A protein surface that mixes exposed hydrophobic side chains with carboxylates poses a double problem: a binder must cover the nonpolar groups without stripping water from the charged ones and leaving them unpaired. The site considered here is such a surface, on the lipoyl-binding domain of the glycine cleavage system H protein from Allorhizobium ampelinum, and the binder is a nanobody. Every structure and every effect on binding described here comes from computation rather than measurement.

The target sequence is: IATVGITAHAAEQLGDLVFVELPEVGATFAKDGQAATVESVKAASDVYCPLDGEVTEINQAIVDDPSLVNSDPRGAGWFFKLK

The starting nanobody is: QVQLVETGGGLVQPGGSLRLSCTASGYTFSKYQMNWVRQAPGKGLEWLSGINGAGDRAYYVDSVKGRFTISRDNAKNTLYLQMNSLQPDDTAVYFCARLTRGLLQLGEGGYWGQGTQVTVSS

In silico complex, binder last:
């Protein structure tokens, strides 16, 4: 089981996020496949899947309130889990 | 069952100010980012501002930064937009929204109020 998110540096470089789109539970991805999207006021960026795998869980809290990604990128700001 | 109701629109002269309010019900207001979006006559939807659930981070498009201030009172389930230095180009219907789609698909989902008309004219 791997937990996917973005680094604190990436969160800082993106600036404040206003929207997060996550994959569906059960979706499968190859390594480097586009799995999620984040948007700041100025730009959208893709989040790529780091490994081949199947999504087992998503973090709905960051979809509801994207600021969690900026405030706690290594904790509550996680995106999804793979197996 | 989610309801959003905007108030505070009206007619104002250029350079004037208005404060919009949006009362939310049917969900845990403090859990969600809330947003102001406007639609000028004959134009598409324009996202203006957002505020995180806790109310301690606010976001603005450049065209309103410094003139508009978003805020929220989670105890009253109310979102606000203070609009200063209003210009004729600010004339629009203003909506309070809890978005479910990204800014490029604005209006393709989410929870919206009925809107309140703001008219800036001499």
């Amino acid at each position: 089981i791997a937990t996917v998110g973005i680094t604190a540096h990436a969160a800082e470089q993106l600036g404040d996020l206003v929207f997060v789109e996550l994959p569906e539970v059960g979706a499968t991805f190859a390594k480097d496949g586009q799995a999620a999207t984040v948007e700041s006021v100025k730009a959208a960026s893709d989040v790529y899947c780091p490994l081949d795998g199947e999504v087992t869980e998503i973090n709905q809290a960051i979809v509801d309130d994207p600021s969690l990604v900026n405030s706690d990128p290594r904790g509550a700001g996680w995106f999804f889990k793979l197996k | 069952q989610v309801q959003l109701v905007e108030t505070g629109g009206g007619l104002v002269q250029p350079g004037g100010s208005l404060r919009l309010s949006c009362t939310a019900s049917g969900y845990t207001f403090s859990k969600y980012q809330m947003n102001w979006v406007r639609q000028a006559p004959g134009k598409g939807l324009e996202w203006l501002s957002g505020i995180n659930g806790a109310g301690d981070r606010a976001y603005y498009v450049d065209s309103v930064k410094g003139r508009f201030t978003i805020s929220r009172d989670n105890a009253k389930n109310t979102l606000y937009l203070q609009m200063n230095s209003l210009q004729p180009d600010d004339t629009a219907v203003y909506f309070c929204a809890r978005l479910t789609r990204g800014l490029l698909q604005l209006g393709e989902g989410g929870y919206w109020g009925q809107g309140t008309q703001v008219t800036v004219s001499s």

Residues are numbered sequentially along each chain, not by an antibody scheme. In the starting model, the nanobody's Q33, W47, Y59 and L103 gather around target V18. CDR1 and CDR2 also meet the target stretch from D64 to S67, while CDR3 reaches target E39. Each mutant is made from, and compared with, the best design so far.

The edit G53->Y, in CDR2, is predicted to diminish binding greatly. The glycine makes a hydrogen bond from its backbone to target D65, and with tyrosine in its place the nanobody cannot be positioned reliably. A backbone that approaches the target this closely probably leaves little room for an aromatic ring.

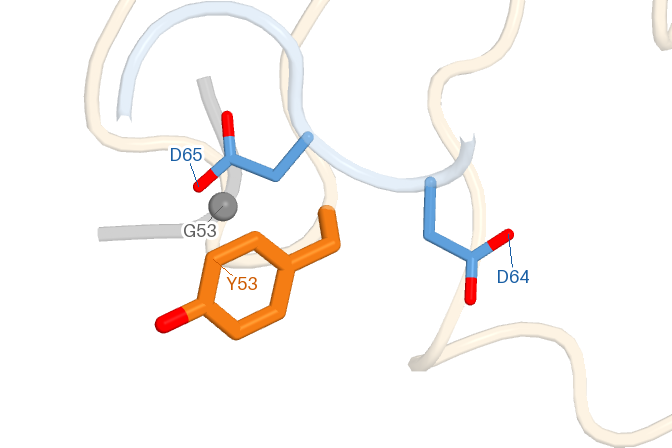
G53->Y is shown near target D64 and D65, with the old side chain in gray, the new one in orange and target residues in blue. Throughout, dashed lines are the polar contacts of just the one model drawn; the text counts only contacts that most of the models share.

In CDR3, R101->E is predicted to be severely damaging. The arginine only grazes target F19, yet the glutamate mutant has no dependable binding arrangement. So faint a contact does not explain the loss, although reversing a positive charge near an acidic surface could introduce repulsion.

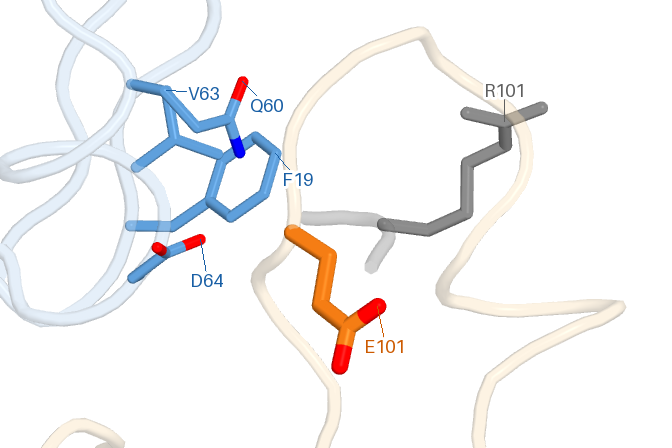
R101->E is laid onto the earlier design's pose beside target F19, Q60, V63 and D64.

The CDR2 edit Y59->N is predicted to be tolerated, leaving binding about the same. Tyrosine lies against target D16 and V18, whereas asparagine rests against target V18 and V41. One contact appears to substitute for another, and with no gain the tyrosine stays.

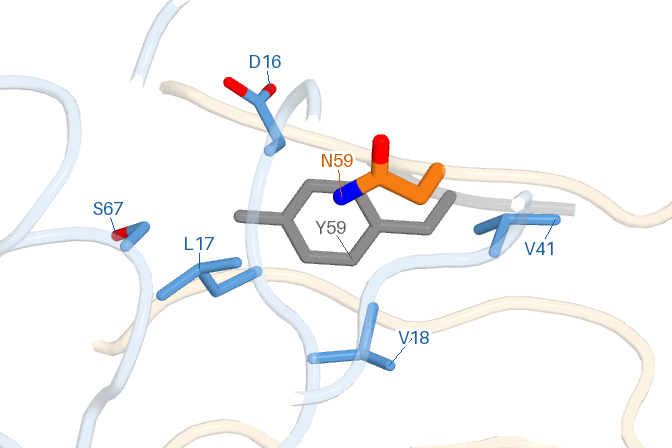
Y59->N is shown with target D16, V18 and V41.

R101->S is predicted to diminish binding sharply. Arginine's light touch on target F19 again gives way to a complex too uncertain to interpret. Serine is neutral, so repulsion alone cannot account for both results at this position. The arginine itself seems to contribute, perhaps through longer-range attraction to the acidic target.

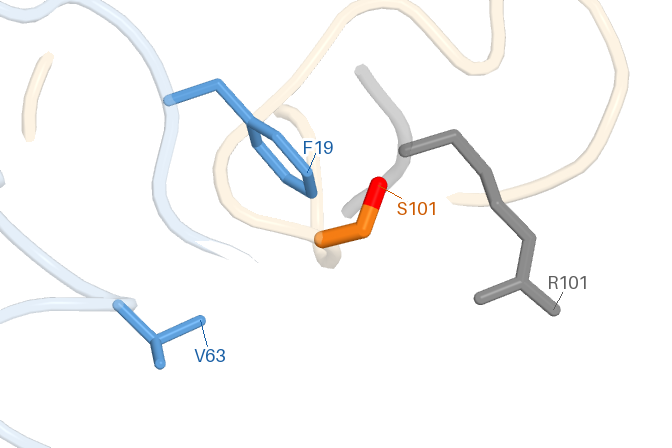
R101->S is placed on the earlier design's pose near target F19 and V63.

The mutant R57->W, in CDR2, is predicted to diminish binding. Arginine forms a salt bridge with target D16, and the tryptophan version yields no trustworthy placement. An indole offers a broad surface but no positive charge, which probably makes it a poor partner for this loop aspartate.

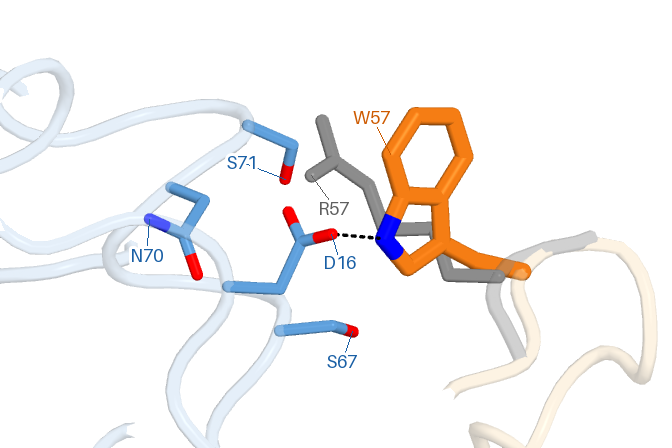
R57->W is shown with target D16, S67, N70 and S71.

In CDR1, Q33->N is predicted to be highly damaging. The glutamine side chain hydrogen-bonds to the backbone of target V18 and nestles against target V18 and P66, while its own backbone pairs with that of target D64. The mutant's contacts cannot be assigned with confidence. Asparagine carries the same amide on a chain one methylene shorter, which suggests that reach matters here.

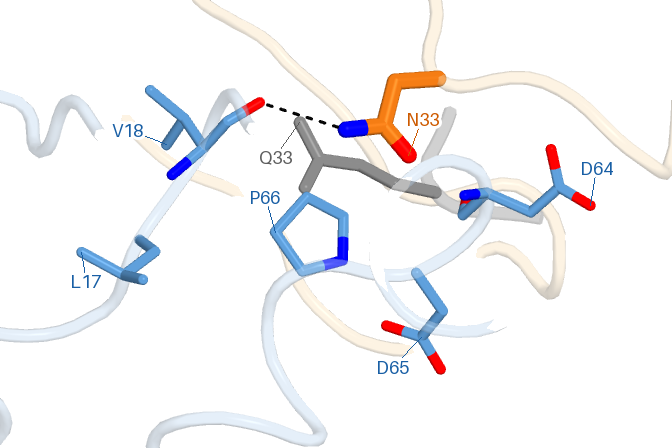
Q33->N is shown among target V18, D64, D65 and P66.

The CDR3 edit L103->R is predicted to boost binding. Leucine touches target V18 and makes a hydrogen bond from its backbone to target E39. Arginine gives up the V18 contact but keeps that bond, adds a salt bridge to E39, hydrogen-bonds to the backbone of target S40 and V41, and lies against V41. Its two-part chemistry seems to suit this spot, with a guanidinium for the carboxylate and backbone carbonyls and an aliphatic stem for the valine. This mutant becomes the best design so far.

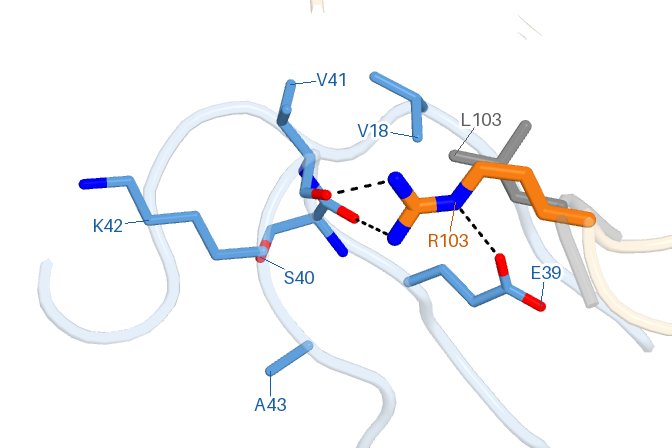
L103->R is shown with target V18, E39, S40 and V41.

With R103 in place, T100->W in CDR3 is predicted to diminish binding severely. The threonine has no persistent contact with the target, and the mutant settles into no credible complex, so contacts offer no explanation. The large ring may crowd the interface or change the shape of the loop.

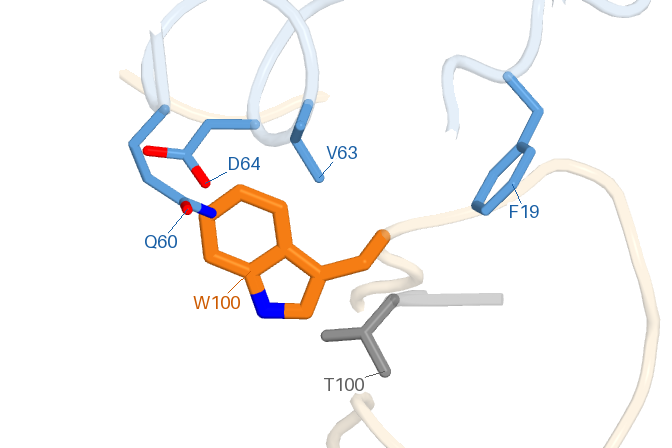
T100->W is laid onto the earlier design's pose near target F19, Q60, V63 and D64.

Q33->M is predicted to be damaging. Methionine preserves the packing against target V18 and P66 and the main-chain hydrogen bond with target D64, but loses the side-chain hydrogen bond to the V18 backbone. Because the other contacts survive, the comparison points to the amide as a useful part of glutamine, beyond its length.

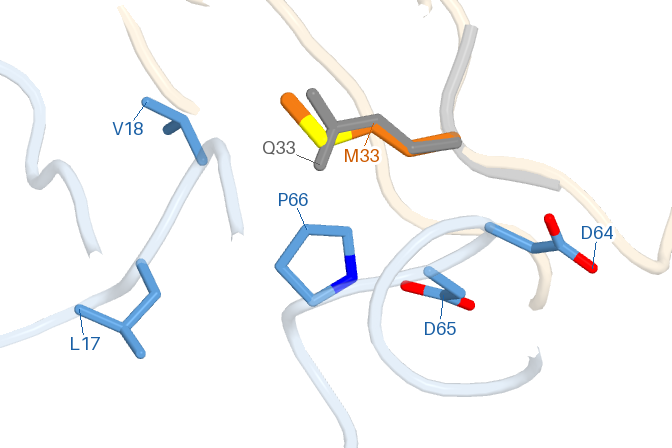
Q33->M is shown beside target V18, D64 and P66.

The edit Y59->A is predicted to diminish binding greatly. Where tyrosine covers target D16 and V18, alanine leaves the binding mode unresolved. Since asparagine is tolerated here in the starting design, the ring itself may be dispensable, while a methyl group is probably too small to reach the target.

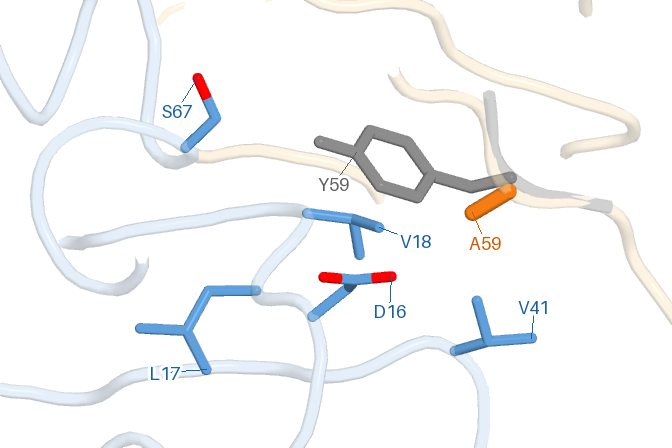
Y59->A is placed on the earlier design's pose with target D16, V18 and V41.

In CDR3, L104->R is predicted to be advantageous. Neither residue makes a lasting contact with the target, and the only contact change is that framework W47 of the nanobody no longer touches target V18. The contacts therefore do not explain the gain. Extra positive charge near an acidic target, or the removal of an exposed hydrophobic group, might be responsible. The best design so far now carries L103->R + L104->R.

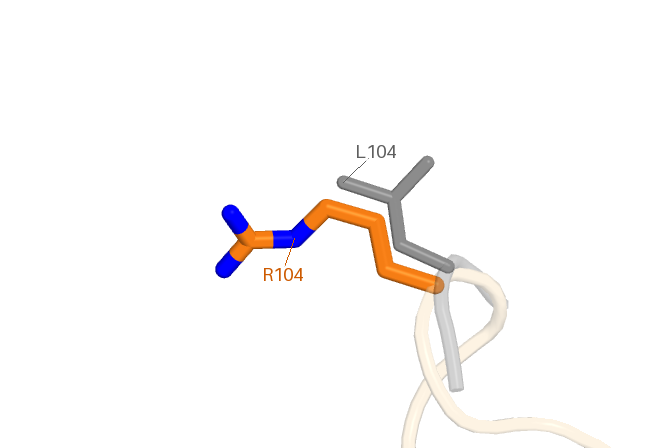
L104->R is shown with no target residue close enough to be drawn.

On this background, Q33->F is predicted to be severely damaging. Glutamine here bonds to the backbone of target V18 and touches target P66. Phenylalanine keeps the main-chain bond with target D64 and presses against target V18, D65 and P66, but cannot make the bond to V18. Elsewhere, nanobody W47 gains contact with target V18 and nanobody Y59 with target V41, while nanobody N52 loses its hydrogen bond to target S67. The added packing apparently fails to repay the lost polar interactions.

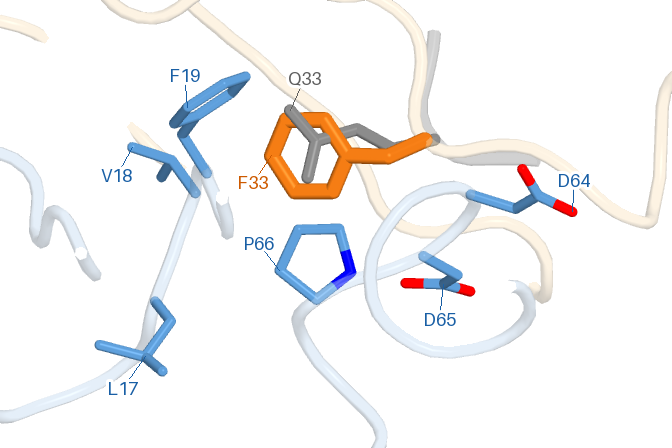
Q33->F is shown among target V18, D64, D65 and P66.

The mutant Q33->S is predicted to diminish binding. Serine retains only the main-chain bond with target D64, losing both the bond to target V18 and the contact with target P66. Nanobody W47 regains target V18, but W47 and nanobody L99 both leave target F19, and the backbone of nanobody G102 loses its hydrogen bond to target E21. A short side chain here seems to affect how CDR3 sits as well.

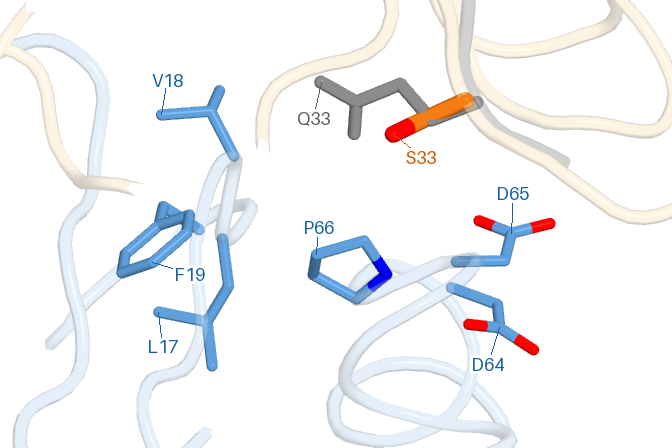
Q33->S is shown with target V18, F19, D64 and P66.

R57->Q is predicted to be damaging. The salt bridge with target D16 dwindles to a glancing contact. Glutamine is long and polar but uncharged, so this result and the tryptophan mutant together suggest that the position depends on pairing a positive charge with the aspartate.

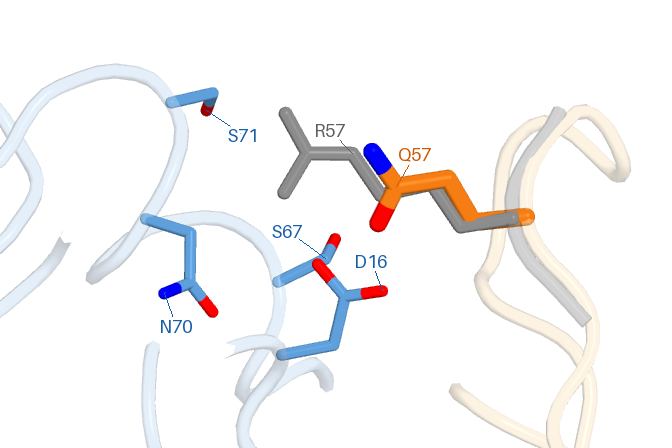
R57->Q is shown near target D16, S67, N70 and S71.

The CDR3 edit L99->N is predicted to boost binding. Leucine rests on target F19, whereas asparagine hydrogen-bonds to target D64. In addition, nanobody W47 recovers its contact with target V18, and nanobody R101 forms a salt bridge with target E21. The benefit may come from the new hydrogen bond, from a loop arrangement that lets R101 find a partner, or from both. The edit joins the two new arginines in the best design so far.

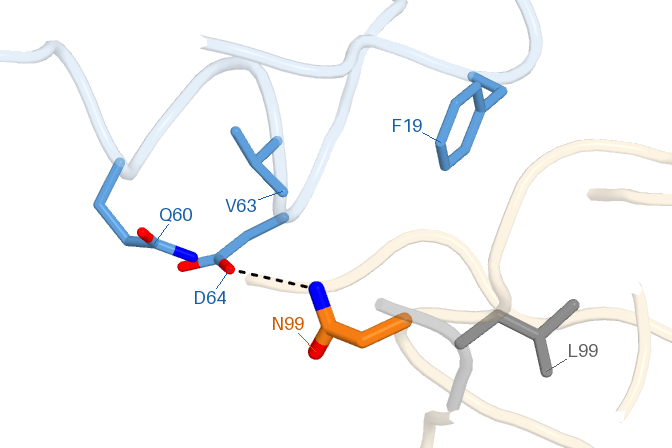
L99->N is shown with target F19, Q60, V63 and D64.

Further along CDR3, E108->G is predicted to diminish binding. Neither residue holds a steady contact with the target, but nanobody N99 changes partners, giving up target D64 for hydrogen bonds to the backbone of target V18 and V63 and a contact with target F19. Glycine may loosen the loop and so act indirectly. Removing a negative charge is evidently no guarantee of a predicted gain against this acidic surface.

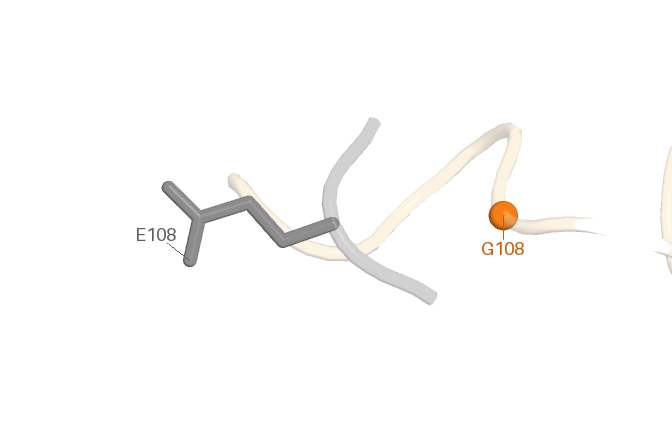
E108->G is shown with the old binder laid onto the new pose and no target residue near enough to be drawn.

Made again, now alongside the three retained CDR3 edits, Y59->N is predicted to be tolerated, with essentially no change in binding. Asparagine keeps tyrosine's contacts with target D16 and V18, adds one with target V41, and hydrogen-bonds to D16. These additions may simply offset the loss of the broad aromatic surface, and the edit is not carried forward.

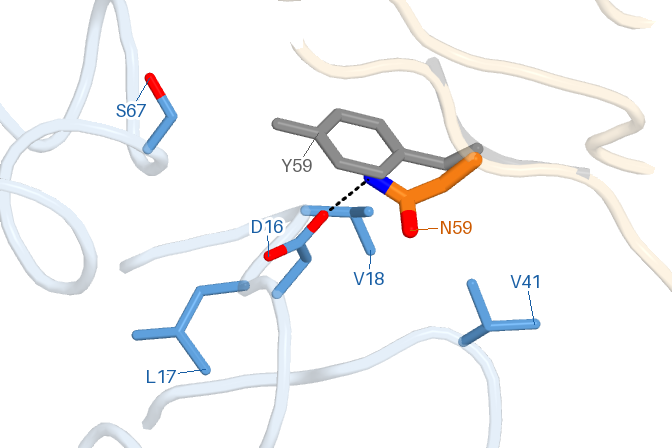
Y59->N is shown beside target D16, L17, V18 and V41.

The best design overall is L99->N + L103->R + L104->R. It is predicted to bind far better than the starting nanobody, and its interface is modelled with confidence.

Its sequence is: QVQLVETGGGLVQPGGSLRLSCTASGYTFSKYQMNWVRQAPGKGLEWLSGINGAGDRAYYVDSVKGRFTISRDNAKNTLYLQMNSLQPDDTAVYFCARNTRGRRQLGEGGYWGQGTQVTVSS

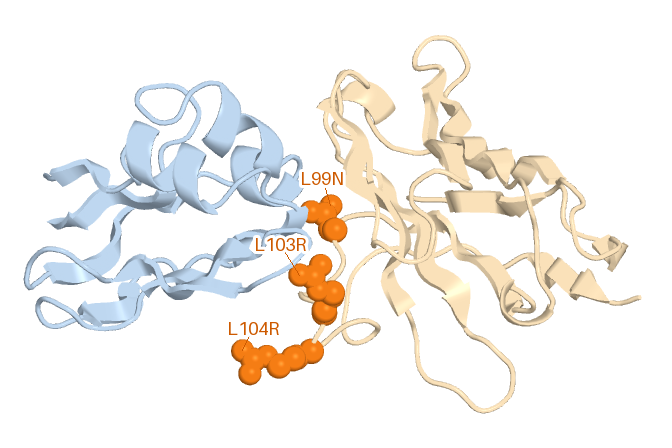
The whole final complex is shown with the target in pale blue, the binder in pale orange and the side chains that differ from the start as orange spheres.

The predictions favor a binder that covers the target's small hydrophobic patch and supplies polar partners all around it. At the center, glutamine at binder position 33 combines packing against target V18 and P66 with a hydrogen bond to the V18 backbone, and none of the shorter, nonpolar or aromatic replacements tried matches it. Binder W47 covers target V18 and V41, and position 59 needs enough side chain to reach V18, as tyrosine and asparagine do. Along the neighboring target stretch, binder Y32 meets D64, binder N52 bonds to S67, and a glycine at binder position 53 brings its backbone to D65.

Around this center, the predictions favor positive charges and hydrogen-bond donors facing the carboxylates: binder R57 for target D16, R101 for target E21, R103 for target E39 and the adjoining backbone, and N99 for target D64. The final model also pairs binder framework D62 with target K42, although no edit tests this bridge. Arginine is preferred to leucine at binder position 104, for reasons the contacts leave open. The changes to avoid in the binder are bulky rings at 53 and 100, truncation to alanine at 59, loss of the arginine at 57 or 101, glycine at 108, and any exchange of the hydrogen bond at 33 for packing alone.